User: The target is asparagine synthetase from Gammaproteobacteria.

Target sequence: MSRVHYFLIPFLIQLAACQTLGEHTRAESLENILRSYEASIRWTSGQQAYNFLPPDHKDKEYKPVSKNIRVTHYEVVQGPTMLGEDKAIQTAVIQYVLQDSQILKEIIDKQEWRYDEEGEVWHLYSPVPTFN

Starting antibody Fv, numbered sequentially along each chain: VH: QVQLQQSGADLVRPGASVKLSCTASGFNFDDLLLHWVKQRPEQGLEWIGRIIPDLGITKYAPKFQDKATLTADTSSNTAYLQLSSLTSEDTAVYYCGRLVGDPSWGQGTTLTVSS VL: DIVMTQSQKLMSTSVGDRVSITCKASQIIDENLAWYQQKPGQSPKPLIYLASIRHTGVPDRFTGSGSGTDFTLTINNVQSDDLADYFCLQWGIPPLTFGAGTKLELK

The predicted pose of the binder on its target:
Amino acid sequence: MSRVHYFLIPFLIQLAACQTLGEHTRAESLENILRSYEASIRWTSGQQAYNFLPPDHKDKEYKPVSKNIRVTHYEVVQGPTMLGEDKAIQTAVIQYVLQDSQILKEIIDKQEWRYDEEGEVWHLYSPVPTFN
Amino acid sequence: QVQLQQSGADLVRPGASVKLSCTASGFNFDDLLLHWVKQRPEQGLEWIGRIIPDLGITKYAPKFQDKATLTADTSSNTAYLQLSSLTSEDTAVYYCGRLVGDPSWGQGTTLTVSS
Amino acid sequence: DIVMTQSQKLMSTSVGDRVSITCKASQIIDENLAWYQQKPGQSPKPLIYLASIRHTGVPDRFTGSGSGTDFTLTINNVQSDDLADYFCLQWGIPPLTFGAGTKLELK
Repeated sequence: MSRVHYFLIPFLIQLAACQTLGEHTRAESLENILRSYEASIRWTSGQQAYNFLPPDHKDKEYKPVSKNIRVTHYEVVQGPTMLGEDKAIQTAVIQYVLQDSQILKEIIDKQEWRYDEEGEVWHLYSPVPTFN
Repeated sequence: QVQLQQSGADLVRPGASVKLSCTASGFNFDDLLLHWVKQRPEQGLEWIGRIIPDLGITKYAPKFQDKATLTADTSSNTAYLQLSSLTSEDTAVYYCGRLVGDPSWGQGTTLTVSS
Repeated sequence: DIVMTQSQKLMSTSVGDRVSITCKASQIIDENLAWYQQKPGQSPKPLIYLASIRHTGVPDRFTGSGSGTDFTLTINNVQSDDLADYFCLQWGIPPLTFGAGTKLELK
């Protein structure tokens, strides 16, 4: 009882701590990716946002980003919300200016993110926004 | 062009509730952040909050968190501002508006709270 | 909450003058500032957004300038139609907040 109980108790505590650290690390990975994604939208007008797609989606979904676009605002308005252990959703509002006409526009970006267990990375499974 | 038509002037008693409406035309509701603003002569303009109608996502100014409720009916392109537990401080003109893109404001609804 | 301060509540002017209306934010809001014009009994009308961009149909005698915390609306060659209340709005950091307004009237 005592030796087996003490071994099992510390082992179960370590397993729970590892699972908690794993969940925290995956949540930290999501937070970091979402921050990098925001930067790709704000500072590259979405040109670098295509790097967040799964590798087999990038060429199919790529659209050239116009130099006529300047993103002026990015705000997460809902989420991120985990759906199970490997999916997250988030909604952001993006504002941008058409530089030739000086028209300010606003879109709602509904994002879906999925965790790739093999690569240990989150990928974007919703379209990269088009700024027209 | 975006057009926003608001409900008509209303006179209500203290302690009641009221529901003001704002009907949009000329754009798709799923591309809209709709804002509500209160205006009183001596206190100026105050932001009440905003709604994303097709998602039901709301944000309120802290001052209005317990006073106002924003809802929308996307089938009728209509947003609503409900004000509860009315007092004389709620006497104001209320505007709905889009502040970004094609900025547009409704014509305003005058609410008078009087015994 | 970000406080938007318009230090001048009333400005008296004459047709043809140049006037400058100021708005100061209590925190950095970058360029996320708009200017509105309002006449009695009317809803606010947009003039300037992103601190310096004129809204469609706004005469070029209206100019906006500034970034960060200090912003100015300048009206050159004031016309009688320009007599109104003018106020700023920030949307950089929720909740959205307005300046108290500056009334422009004839001398």

Expert: Every structure and outcome here is computed, and none is measured.

User: For the first trial, what is the expected binding outcome of heavy Val100Lys?

Expert: Likely impaired relative to the starting design, which stays the parent. The CDR-H3 valine packs against target Gln95, Leu104 and Glu106. Lysine gives up Leu104 and forms a salt bridge with target Glu75, but heavy Arg50 loses its own bridge there, and light Trp91 loses its hydrogen bond to target Gln95. The new charge seems merely to displace an existing partner.

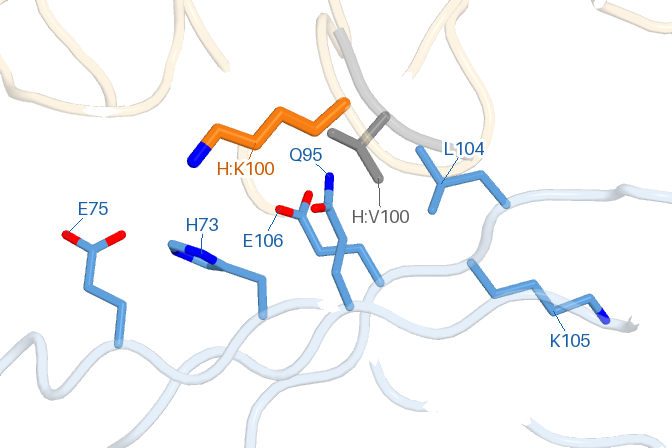
Heavy Val100Lys near target Glu75, Gln95, Leu104 and Glu106, with the old side chain gray, the new one orange and target residues blue. The close-ups each come from a single predicted structure, whose polar contacts are dashed; a bond that most other predictions lack is treated as absent in the text.

User: Rate heavy Leu32Arg/Asp54Pro/Val100His with light Tyr49Leu.

Expert: Neutral for predicted binding, most likely. Heavy His100 gains a hydrogen bond to target Gln95, and the heavy Leu33 backbone gains one to target Glu106. However, heavy Asp54's salt bridge to target Lys110 goes, as does light Tyr49's hydrogen bond to the target Gln102 backbone. Gains and losses may cancel, and the parent stays.

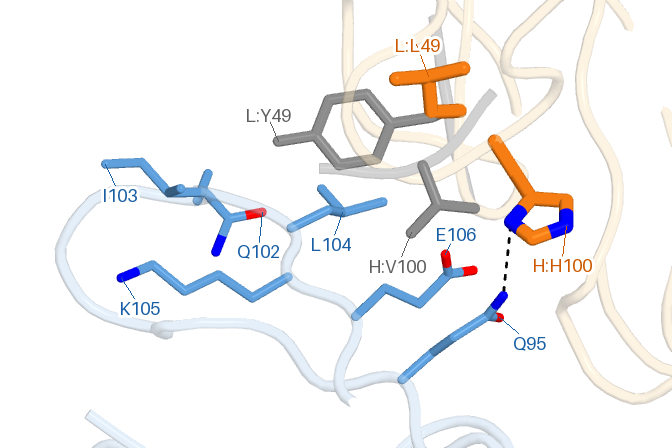
Heavy Val100His and light Tyr49Leu near target Gln95, Gln102, Leu104 and Glu106.

User: Is light Gly92Lys predicted to bind less well than the parent?

Expert: No, better binding is predicted, and this becomes the parent. The CDR-L3 glycine only grazes target His73. With lysine, light Asn32 gains a hydrogen bond to that histidine. The lysine itself lies near target Arg42, a like charge, so the benefit may be indirect, perhaps from a steadier loop.

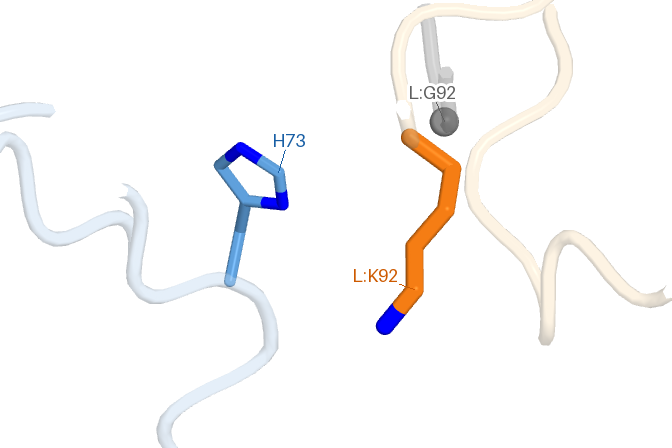
Light Gly92Lys beside target His73.

User: Explain what light Pro94Lys does to binding.

Expert: It is predicted to impair it. Proline rests against target Glu75. Lysine makes a salt bridge there, but heavy Arg50 loses its own, and light Asn32 loses its bond to target His73. Again, a second positive charge appears to compete for Glu75.

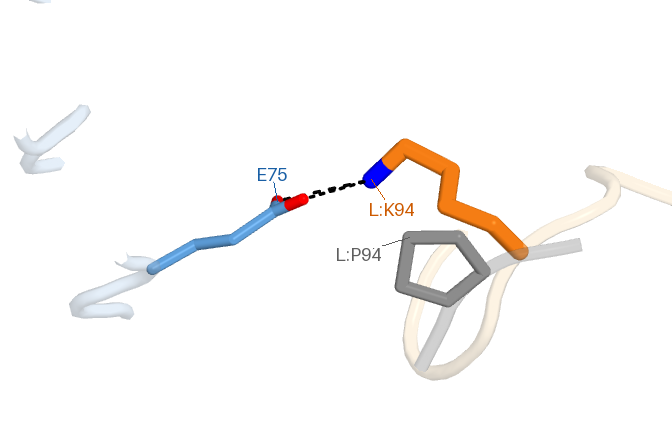
Light Pro94Lys beside target Glu75.

User: Any binding benefit from light Pro94Gly?

Expert: None, it is a predicted liability. Glycine loses the packing on target Glu75, though heavy Arg50 and light Trp91 gain packing nearby. Since long and minimal replacements both fare worse, proline's shape and stiffness probably suit this loop.

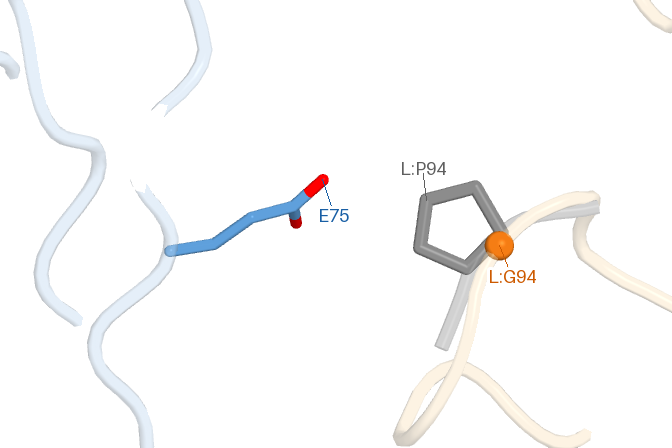
Light Pro94Gly beside target Glu75.

User: How is binding affected by heavy Thr58Ile/Leu99Val/Gly101Glu with light Asn32Leu?

Expert: Positively, by prediction, and all four enter the parent. Heavy Gly101 hardly reaches the target, whereas glutamate lies against target Lys105 and hydrogen-bonds to the target Glu106 backbone. Light Leu32 trades the hydrogen bond with target His73 for packing. Heavy positions 58 and 99 make no lasting contact either way. The new contacts plausibly help, but no single replacement can be credited.

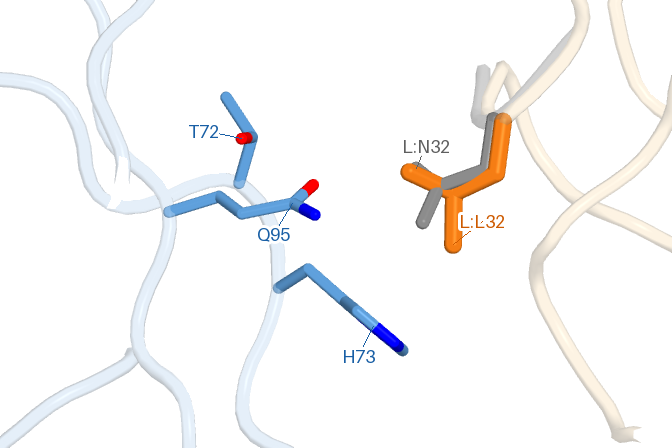
Light Asn32Leu near target Thr72, His73 and Gln95.

User: What is the expected outcome of heavy Ile52Leu/Glu101His with light Leu32Thr?

Expert: The predicted binding is weaker than the parent's. Heavy Leu52 keeps the contact with target Ile108. Heavy His101 packs against target Lys105 and Glu106 but lacks the backbone hydrogen bond, and the smaller light Thr32 only brushes target His73. Either loss could contribute.

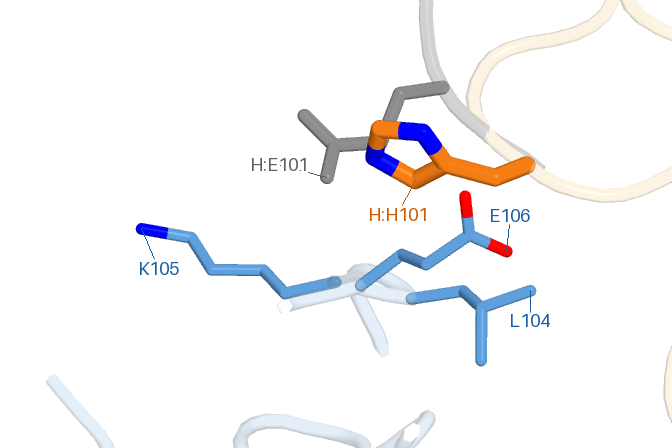
Heavy Glu101His near target Leu104, Lys105 and Glu106.

User: Rate heavy Leu32Tyr with light Glu31Asp/Leu32Pro.

Expert: Very harmful to predicted binding, most likely. Heavy position 32 remains peripheral, and light Asp31 keeps the salt bridge to target Arg70. Light Pro32 loses the packing on target His73 and may distort CDR-L1, making it the leading suspect, though it is not isolated.

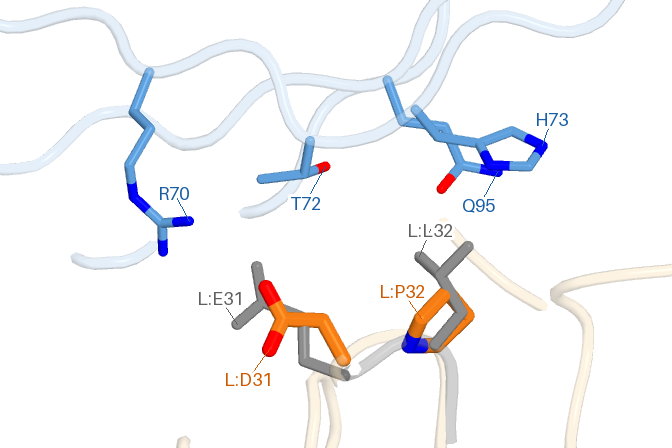
Light Glu31Asp/Leu32Pro near target Arg70, Thr72, His73 and Gln95.

User: Is weaker binding predicted for light Leu32Phe?

Expert: Yes, much weaker binding is predicted. Phenylalanine still packs against target His73, while light Leu50 loses contact with target Leu104. That hardly explains so large a drop. Together with the threonine and proline variants, it suggests this spot needs a close fit that leucine supplies.

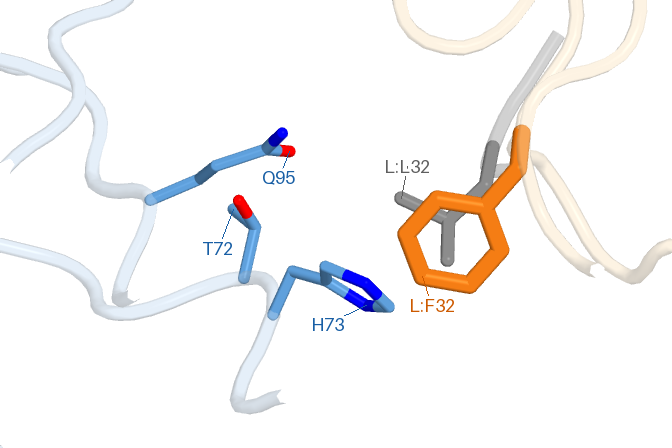
Light Leu32Phe near target Thr72, His73 and Gln95.

User: Explain what heavy Ile52Gly with light Glu31Leu/Leu50Ile does.

Expert: It greatly impairs predicted binding. In the parent, heavy Ile52 covers target Ile108, light Glu31 pairs with target Arg70, and light Leu50 meets target Thr72 and Leu104. The variant cannot be placed reliably, so its contacts are unknown. Removing a hydrophobic side chain and a charge partner together may be too much.

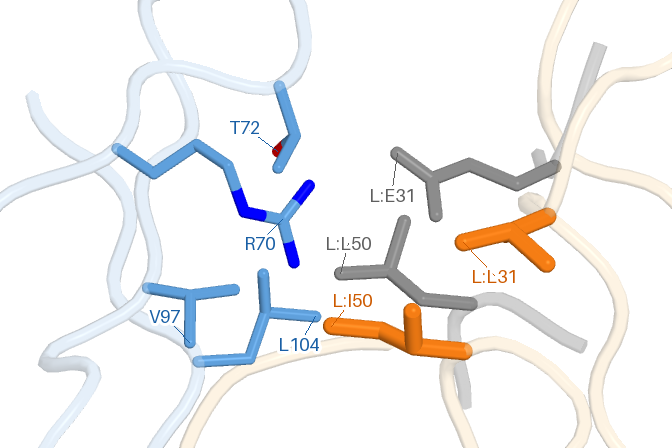
Light Glu31Leu/Leu50Ile near target Arg70, Thr72, Val97 and Leu104.

User: Any benefit from heavy Asp31Asn/Leu32Val with light Asp30Gly?

Expert: Yes, a predicted binding benefit, and these carry into the parent. Heavy Asn31 gives up a salt bridge to target Lys110 and only skims target Glu106 and Ile108. Heavy position 32 stays marginal, and light position 30 has no stable contact before or after. The contacts do not explain the gain, although shedding two negative charges might suit a surface bearing target Glu75 and Glu106.

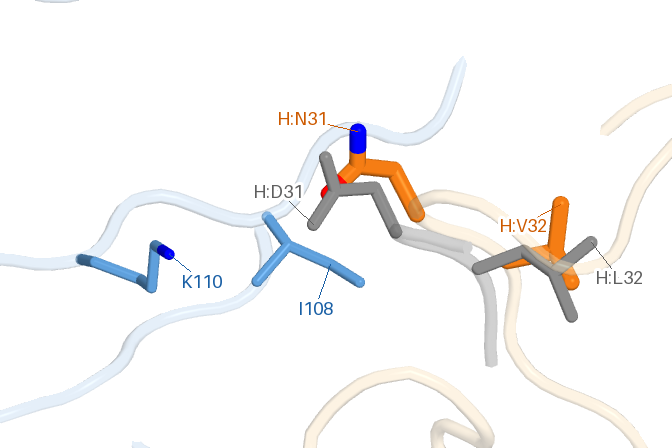
Heavy Asp31Asn/Leu32Val near target Ile108 and Lys110.

User: How is binding affected by heavy Leu33Val/Arg50Gln/Val100Ala?

Expert: Very negatively, the predictions say. All three side chains shrink. Heavy Val33 no longer reaches target Ile108, heavy Ala100 loses target Gln95, and heavy Gln50 cannot form a salt bridge with target Glu75. Heavy Lys59 takes over that bridge, apparently without making up for the combined losses.

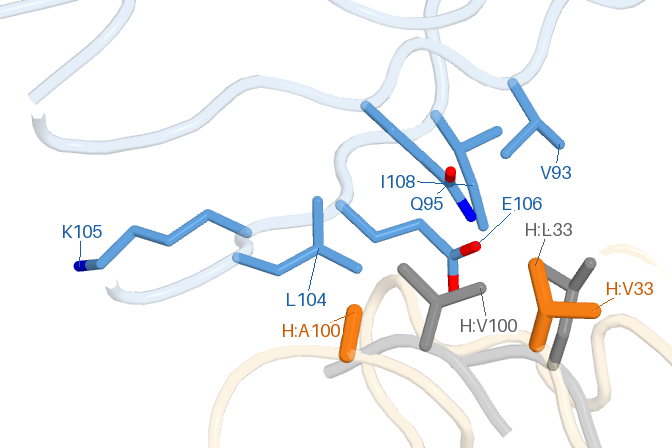
Heavy Leu33Val/Val100Ala near target Val93, Gln95, Leu104, Glu106 and Ile108.

User: What is the expected outcome of heavy Ile57Ser?

Expert: Binding is predicted to be impaired relative to the parent. The CDR-H2 isoleucine lies across target Val77, Gln78 and Thr91, while serine offers a hydrogen bond to the Val77 backbone. Neighbors gain some contacts, but heavy Leu33 and Ile52 leave target Ile108, and heavy Arg50 loses its salt bridge. Isoleucine's bulk probably keeps this region seated.

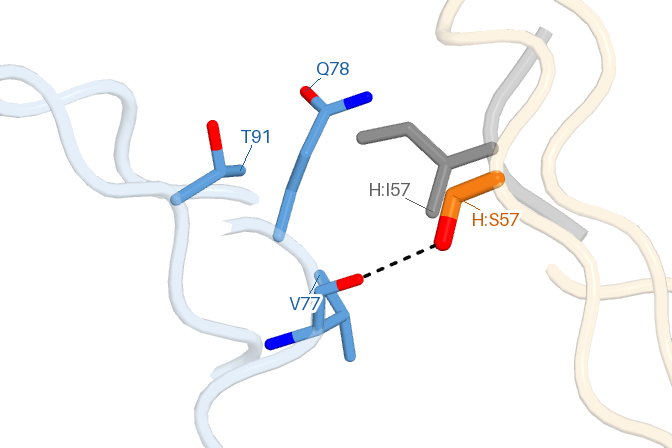
Heavy Ile57Ser near target Val77, Gln78 and Thr91.

User: Rate light Lys92Tyr.

Expert: Neutral for predicted binding, most likely, so lysine stays. Both residues hydrogen-bond to target His73 through their own backbone, and tyrosine's extra packing there brings no clear gain. Since both also replace the original glycine, backbone shape may matter more here than charge.

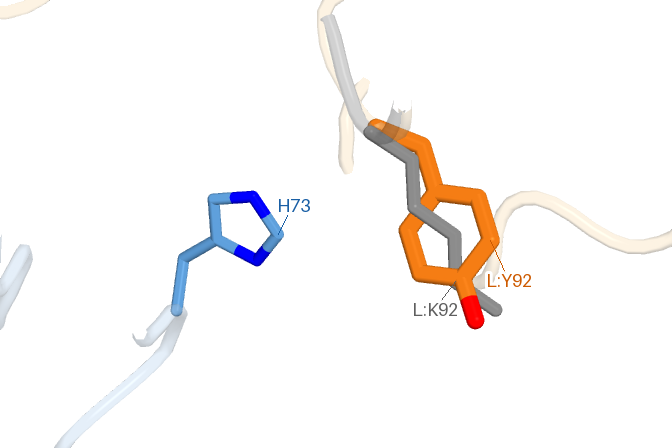
Light Lys92Tyr beside target His73.

User: Is weaker binding expected from heavy Arg50Val/Ile57Val with light Tyr49Phe?

Expert: Yes, far weaker binding is expected. Heavy Val50 loses the salt bridge to target Glu75, and heavy Val57 falls short of target Thr91. Light Phe49 keeps target Leu104 but lacks the hydroxyl that bonds to the target Gln102 backbone. Heavy Lys59 again picks up Glu75 without rescuing the design. The blame cannot be divided among the three.

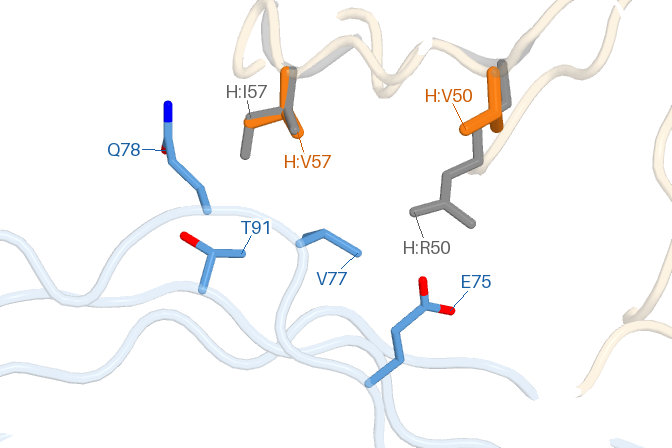
Heavy Arg50Val/Ile57Val near target Glu75, Val77, Gln78 and Thr91.

User: Which design is best overall?

Expert: The one carrying heavy Asp31Asn/Leu32Val/Thr58Ile/Leu99Val/Gly101Glu and light Asp30Gly/Asn32Leu/Gly92Lys. It is predicted to bind far better than the start, with a confidently modelled interface.

Final sequence: VH: QVQLQQSGADLVRPGASVKLSCTASGFNFDNVLLHWVKQRPEQGLEWIGRIIPDLGIIKYAPKFQDKATLTADTSSNTAYLQLSSLTSEDTAVYYCGRVVEDPSWGQGTTLTVSS VL: DIVMTQSQKLMSTSVGDRVSITCKASQIIGELLAWYQQKPGQSPKPLIYLASIRHTGVPDRFTGSGSGTDFTLTINNVQSDDLADYFCLQWKIPPLTFGAGTKLELK

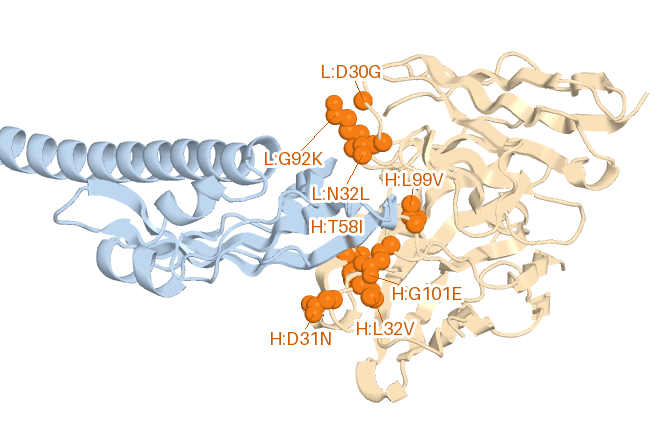
The final complex, with the target pale blue, the binder pale orange and side chains that differ from the start as orange spheres.

User: What does this target want from a binder?

Expert: The predictions favor well-fitted aliphatic side chains across its strands: heavy Leu33 and Ile52 on target Ile108, heavy Ile57 on target Val77 and Thr91, heavy Val100 and light Leu50 on target Leu104, and light Leu32 on target His73.

Favored designs also pair heavy Arg50 with target Glu75 and light Glu31 with target Arg70. They hydrogen-bond heavy Glu101 and light Tyr49 to the target backbone, and light Trp91 to target Gln95, though these roles are not tested singly. Light position 94 prefers proline, while light position 92 accepts lysine or tyrosine.

The predictions argue against lysines that compete for target Glu75, shrinking the packing residues, and phenylalanine at light position 32. An added salt bridge or hydrogen bond is no assured gain when it displaces existing contacts.